Shaping a nanobody against a DUF1828 protein

Our starting design is a nanobody of 117 residues, and its target is a DUF1828 domain-containing protein from Companilactobacillus mishanensis. Every structure and binding outcome here comes from computation, not measurement.

Target sequence: MDEPEYLVFPFEIKDFGKIKMRLIRNKGMVTLSDEGKVQMYVKNNDISQSVISHFLEKYKVKQHGKELFVIVPENELKMAKDRLLQAILGILVN

Starting nanobody: QVQLQESGGGLVQPGGSLRLSCAASGSISSFLLMGWYRQAPGKQRELVAAIFRDGFTLYADSVKGRFTISRDNAKNTVYLQMNSLKPEDTAVYYCTAFDSDENVQYWGQGTQVTVSS

A model of the two together, with the target as the first chain:
Amino acid sequence: MDEPEYLVFPFEIKDFGKIKMRLIRNKGMVTLSDEGKVQMYVKNNDISQSVISHFLEKYKVKQHGKELFVIVPENELKMAKDRLLQAILGILVN
Amino acid sequence: QVQLQESGGGLVQPGGSLRLSCAASGSISSFLLMGWYRQAPGKQRELVAAIFRDGFTLYADSVKGRFTISRDNAKNTVYLQMNSLKPEDTAVYYCTAFDSDENVQYWGQGTQVTVSS
């Protein structure tokens, strides 16, 4: 049985829990996604969308609906992981 | 294995200042971030400040404008300058470092900061 693949980080953020990224592999590309959890937190905590946009632009993170994600070749996974984590931390802490 | 050693905690009056230091036993330039958490009795541990490898800094809303995080890579040390301290800043402050390649977070033993008149 195939289970969803996740990267789980040791950070705990008040009222958010641990940061997790869904990892999807497709033909040499990988997608890392927050599955919309950051935007849900943002809505519940009245964080400005301009704050979100700032960090997405800074760390080259894409958004579709509530989902924050990056898509990169597999050999760029380490750096993409770092970029998405930095964006998420920036949004959640700010 | 990386060891983190905090120093600089203590008792201070409201409005006062303290500077915390965190010395690492090895190079800090490879960590994705270093930072400070704090935990007051009966409360969740919370992130206070972080500095990313690229130099970008983050602060909890409750400390913005009062606390400044900085680092000296040559000395393998991270600092937290805490100004305009309030009683609600009373907590144990923990230094932390995150190695993203190994997905490992290191912690210091903590240093007590008490803000009381």

Numbering runs sequentially along each chain, not by an antibody scheme. The binder's CDR2 loop lies against target helices bearing Phe55, Lys58, Tyr59, Gln86, Leu89 and Val93. CDR3 covers the target loop at Pro10 and Phe11 and reaches helical Lys81 and Asp82, while CDR1 touches both loop and helix. Each design makes substitutions in the reference, meaning the best binder so far.

Q: Is the Phe52→Leu design a stronger binder?

A: No, it is predicted to bind about as well, so Phe52 stays. This CDR2 ring rests against target Tyr59, Gln86 and Leu89. Leucine reaches only Gln86, but binder Asp54 gains a salt bridge to target Lys58, which may compensate.

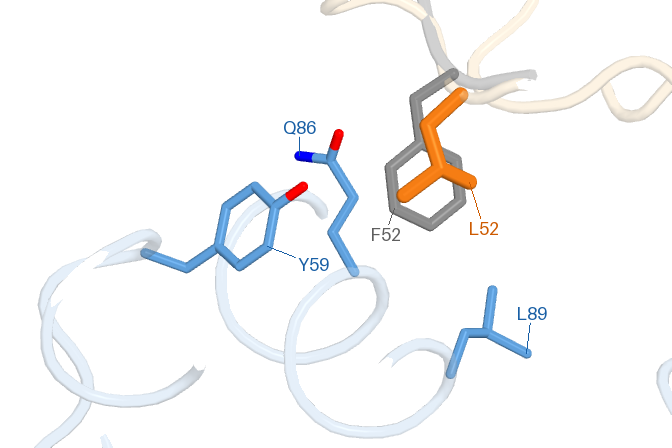
Phe52→Leu, with the old side chain gray, the new one orange, and target Tyr59, Gln86 and Leu89 blue. Here and below, any dashes link polar atoms that lie close in one sampled model; the text follows the consensus of the predictions, so the two can differ.

Q: Compared with the reference, does Phe98→Leu improve binding?

A: No, predicted binding declines. Leucine at this CDR3 position holds target Pro10 and Phe11 but loses Leu85. Binder Tyr37 and Asn103 pick up contacts with the target loop, yet the ring's reach from loop to helix seems to matter more.

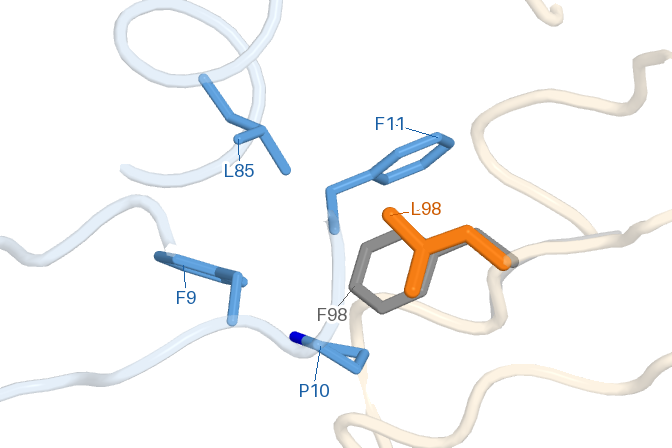
Phe98→Leu beside target Phe9, Pro10, Phe11 and Leu85.

Q: Would you expect Leu32→Phe to help the binder engage?

A: No, modelled engagement seems unaffected, and Leu32 stays. The larger CDR1 side chain still meets target Asp82 and Gln86 and adds Leu85, while binder Asp54 gains a hydrogen bond to target Gln86. Extra contact need not mean a better design.

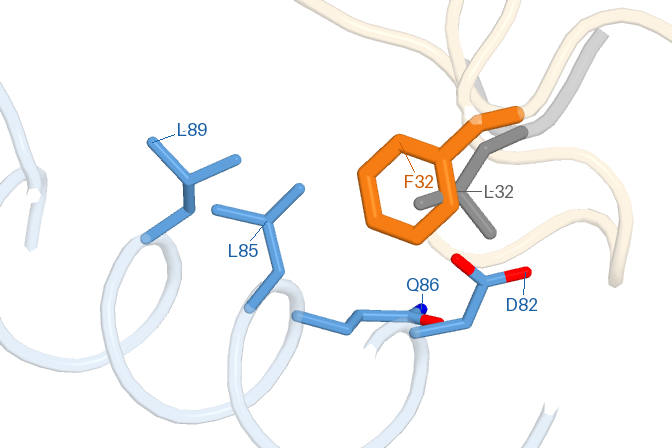
Leu32→Phe beside target Asp82, Leu85, Gln86 and Leu89.

Q: Does Leu58→Ile make the nanobody bind better?

A: Yes, predicted binding goes up, and this becomes the reference. Both isomers at this CDR2 position nestle against target Phe55, Leu89, Gly90 and Val93, and binder Phe52 actually loses touch with target Leu89. The contacts don't explain the gain, though isoleucine's shape may suit this hydrophobic patch better.

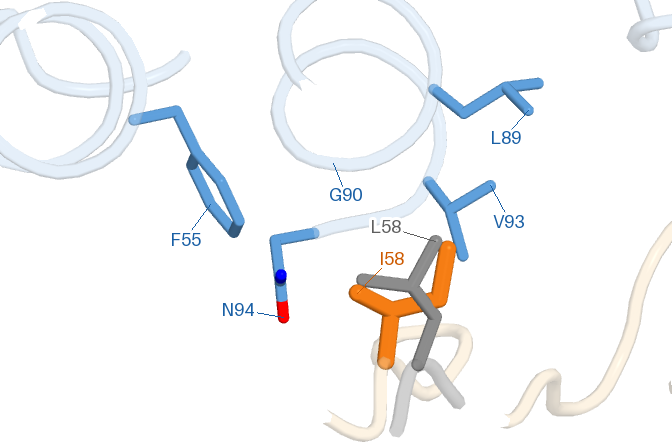
Leu58→Ile among target Phe55, Leu89, Gly90 and Val93.

Q: Is the Phe56→Val design a stronger binder?

A: Yes, it is predicted to be stronger, and Val56 joins Ile58 in the reference. The CDR2 phenylalanine lies against target Phe55 and Lys58, whereas valine meets only Lys58. Lost contact hardly explains a gain, but perhaps the bulky ring fits awkwardly here.

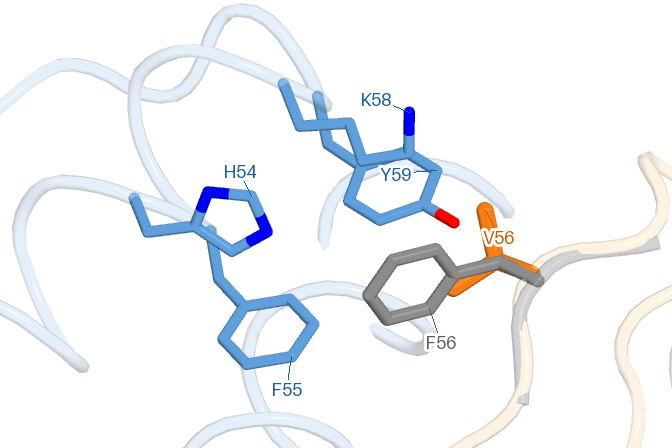
Phe56→Val near target His54, Phe55, Lys58 and Tyr59.

Q: Do Ser100→Thr and Asn103→Glu together improve on the reference?

A: No, computed binding declines sharply. In CDR3, threonine keeps serine's hydrogen bond to target Asp82 but loses the backbone hydrogen bond to Lys81. Glutamate trades asparagine's bond to the target Val8 backbone for a salt bridge with Lys81, and binder Phe98 gains target Phe9. The lost bonds may position CDR3, but we cannot blame either substitution alone.

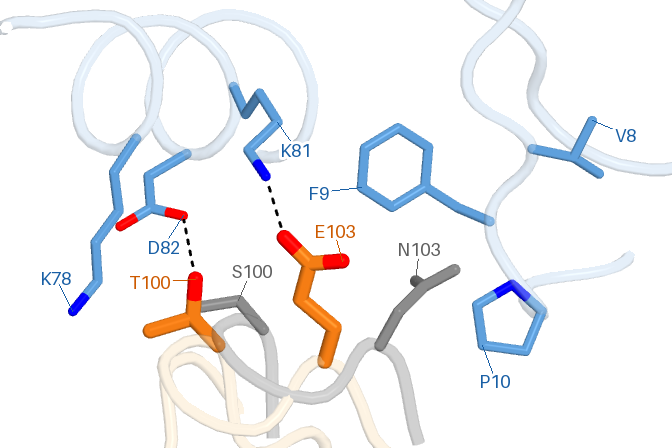
Ser100→Thr and Asn103→Glu near target Val8, Phe9, Lys81 and Asp82.

Q: Should Asp99→Leu help the binder engage?

A: No, predicted engagement looks unchanged, so Asp99 stays. Neither residue at this CDR3 position makes lasting contact with the target, which probably explains the tolerance. A hydrogen bond gained between binder Ser100 and target Lys81 brings no evident benefit.

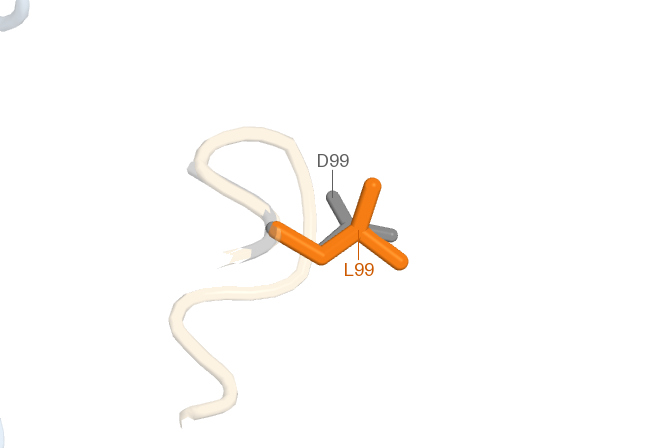
Asp99→Leu, with no target residue near enough to draw.

Q: Does Asp54→Tyr make the nanobody bind better?

A: No, it is predicted to bind worse. The CDR2 aspartate hydrogen-bonds to target Tyr59, while its replacement finds no stable partner. A short carboxylate is a good acceptor for a tyrosine hydroxyl, and a large ring presumably cannot reproduce that geometry.

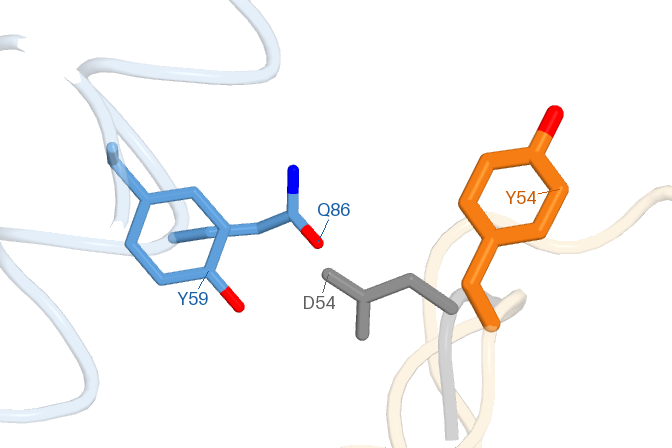
Asp54→Tyr near target Tyr59 and Gln86.

Q: Is the Arg53→Lys design a stronger binder?

A: No, it is expected to bind about as well, and Arg53 stays. Lysine keeps the positive charge in CDR2 but loses arginine's salt bridge to target Asp82, while binder Phe98 gains target Phe9. Either the bridge contributes little or the new packing may offset its loss.

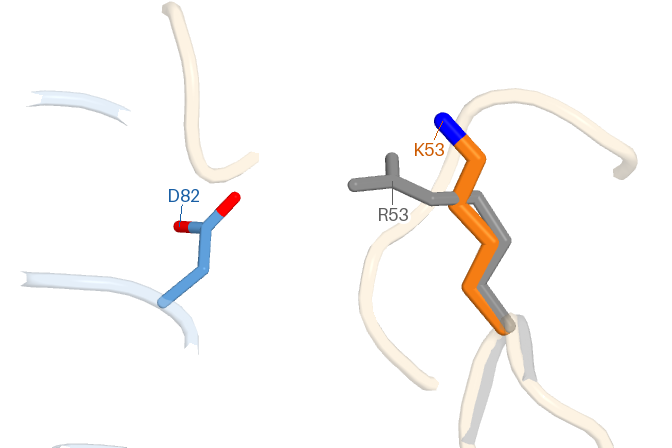
Arg53→Lys near target Asp82.

Q: Compared with the reference, does Leu32→Ile improve binding?

A: No, modelled binding declines. Both CDR1 residues lean on target Asp82 and Gln86, and binder Phe98 gains target Phe9, so the contacts leave this unexplained. Since phenylalanine is tolerated here, isoleucine's branching next to the backbone may be the trouble.

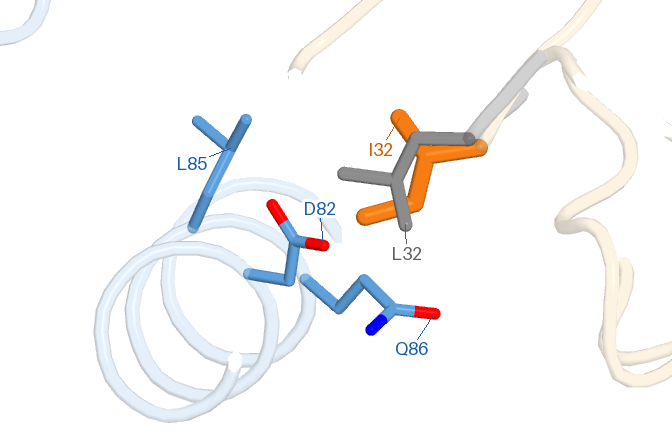
Leu32→Ile beside target Asp82, Leu85 and Gln86.

Q: Would you expect binder Tyr59→Leu with Gln105→Ser to help?

A: No, computed engagement seems unaffected, and neither is kept. Position 59 in CDR2 only grazes target Val93 and Asn94 either way. In CDR3, glutamine lies against target Pro10 and Phe11, while the shorter serine just brushes Pro10. Glutamine's packing appears dispensable, at least in this pairing.

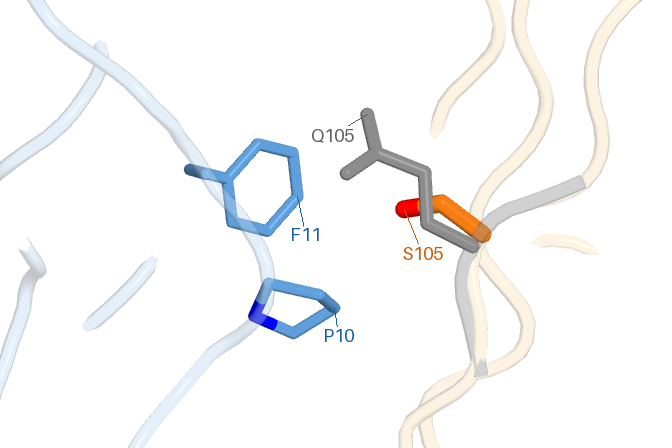
Gln105→Ser beside target Pro10 and Phe11.

Q: Do binder Tyr59→Thr and Ser100→Ile make it bind better?

A: No, it is predicted to bind worse. Threonine, like tyrosine, only skims target Val93 and Asn94. Isoleucine replaces serine's hydrogen bonds to target Lys81 and Asp82 with packing against them and Phe9. Binder Leu32 also gains target Leu85, and binder Phe98 gains target Phe9. Nonpolar bulk plausibly suits this charged spot poorly, although neither substitution is tested alone.

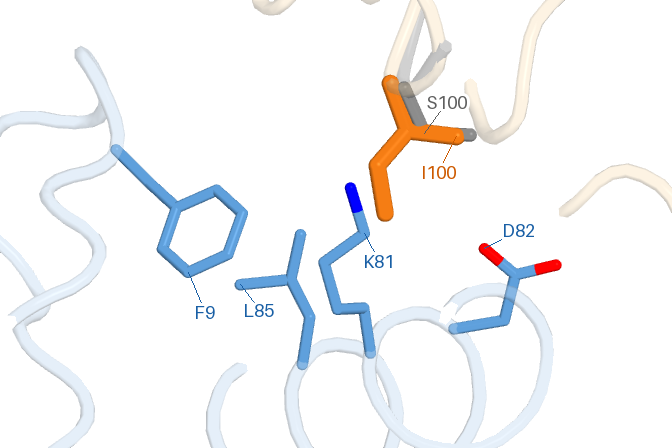
Ser100→Ile among target Phe9, Lys81, Asp82 and Leu85.

Q: Is the Phe52→Ser design a stronger binder?

A: No, it is predicted to be far weaker. In the current reference the ring touches target Tyr59, Gln86 and Leu89, but serine keeps only Gln86, adding a hydrogen bond. Its CDR2 neighbours Asp54, Val56 and Ile58 lose target Tyr59, Lys58 and Phe55 respectively, though binder Leu32 and Phe98 gain contacts. Since leucine is tolerated, hydrophobic bulk here probably seats the whole loop.

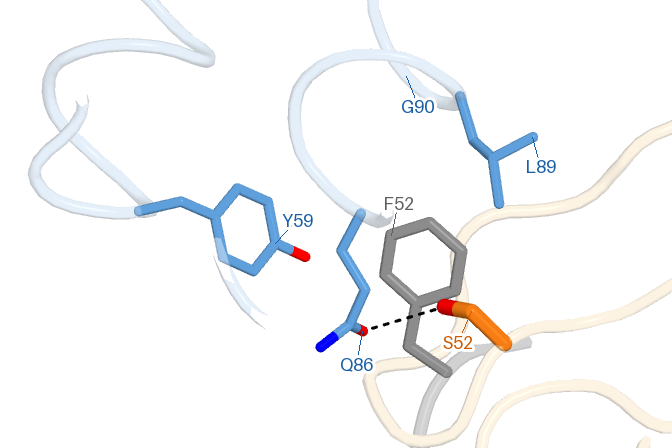
Phe52→Ser beside target Tyr59, Gln86, Leu89 and Gly90.

Q: Do Leu33→Val and Gln105→Leu together improve on the reference?

A: Yes, predicted binding improves, and both enter the reference. In CDR1, valine keeps target Phe11 and adds Leu89. In CDR3, leucine covers target Pro10 and Phe11 as glutamine does, but may better match their nonpolar surfaces. Either substitution, or both, could be responsible.

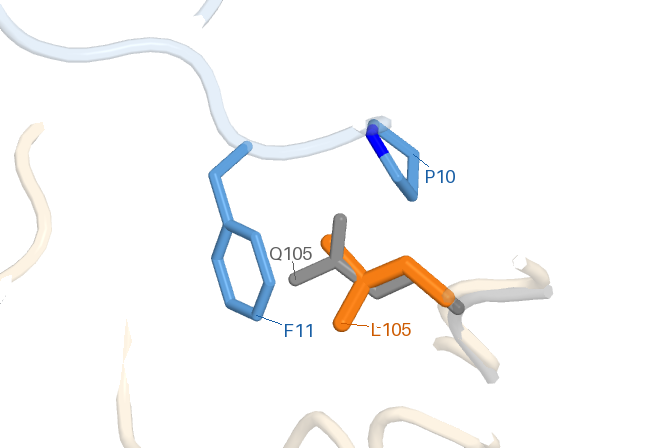
Gln105→Leu beside target Pro10 and Phe11.

Q: Would you expect Val56→Gln to help the binder engage?

A: No, modelled engagement is much the same, so Val56 stays. Glutamine swaps valine's packing against target Lys58 for a hydrogen bond and reaches Phe55, while binder Asp54 settles against target Tyr59. This CDR2 site apparently accepts polar and nonpolar side chains alike.

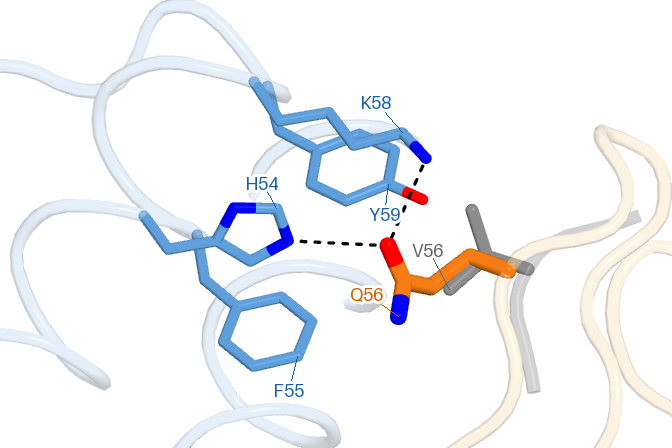
Val56→Gln near target His54, Phe55, Lys58 and Tyr59.

Q: Does Asp101→Asn make the nanobody bind better?

A: No, predicted binding stays about the same, and Asp101 remains. This CDR3 aspartate rests against target Lys78 and forms a salt bridge with it, whereas neutral asparagine scarcely reaches it. The bridge may be worth little, as is common when water competes for both charges.

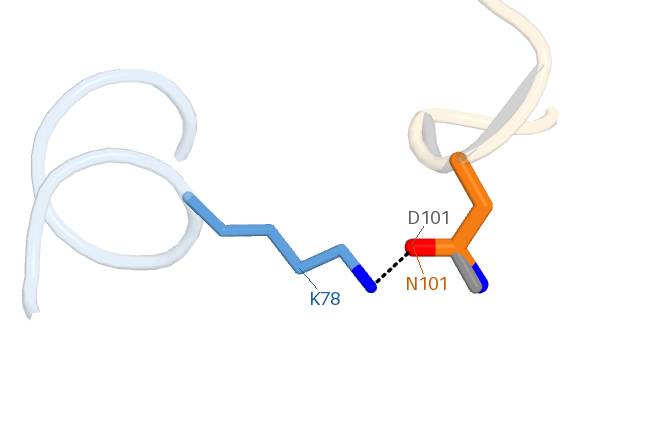
Asp101→Asn near target Lys78.

The best design overall carries Leu33→Val, Phe56→Val, Leu58→Ile and Gln105→Leu. It is predicted to bind far better than the start, with a confidently modelled interface.

Final nanobody: QVQLQESGGGLVQPGGSLRLSCAASGSISSFLVMGWYRQAPGKQRELVAAIFRDGVTIYADSVKGRFTISRDNAKNTVYLQMNSLKPEDTAVYYCTAFDSDENVLYWGQGTQVTVSS

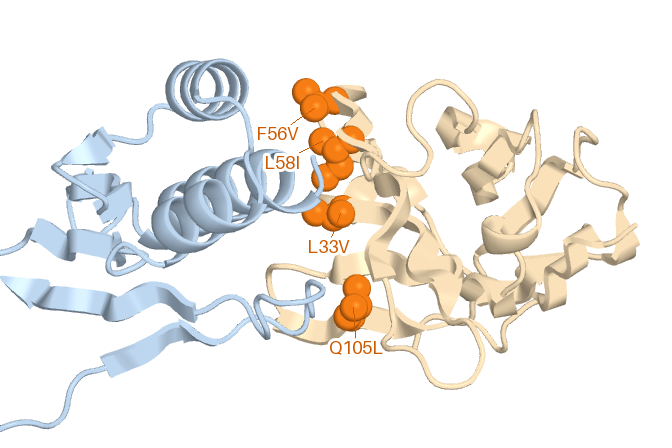
The final complex, with the target pale blue, the binder pale orange, and side chains that differ from the start as orange spheres.

So what does this target want? The predictions favor well-fitted hydrophobic side chains against its helices and neighbouring loop. On the binder, that means phenylalanine or leucine at 52, isoleucine at 58, and phenylalanine at 98 to span target Pro10, Phe11 and Leu85. They also favor valine at 33 paired with leucine at 105, leucine or phenylalanine at 32, and valine or glutamine over phenylalanine at 56.

Among polar contacts, the predictions favor keeping binder Asp54 for target Tyr59, and probably the hydrogen bonds of binder Ser100 and Asn103, though that evidence comes from paired substitutions. The salt bridges from binder Arg53 and Asp101 seem less important, and position 99 accepts leucine. What they suggest avoiding in the binder is a small polar residue at 52, leucine at 98, isoleucine at 32, a bulky ring at 54 and, more tentatively, branched side chains at 100 or glutamate at 103.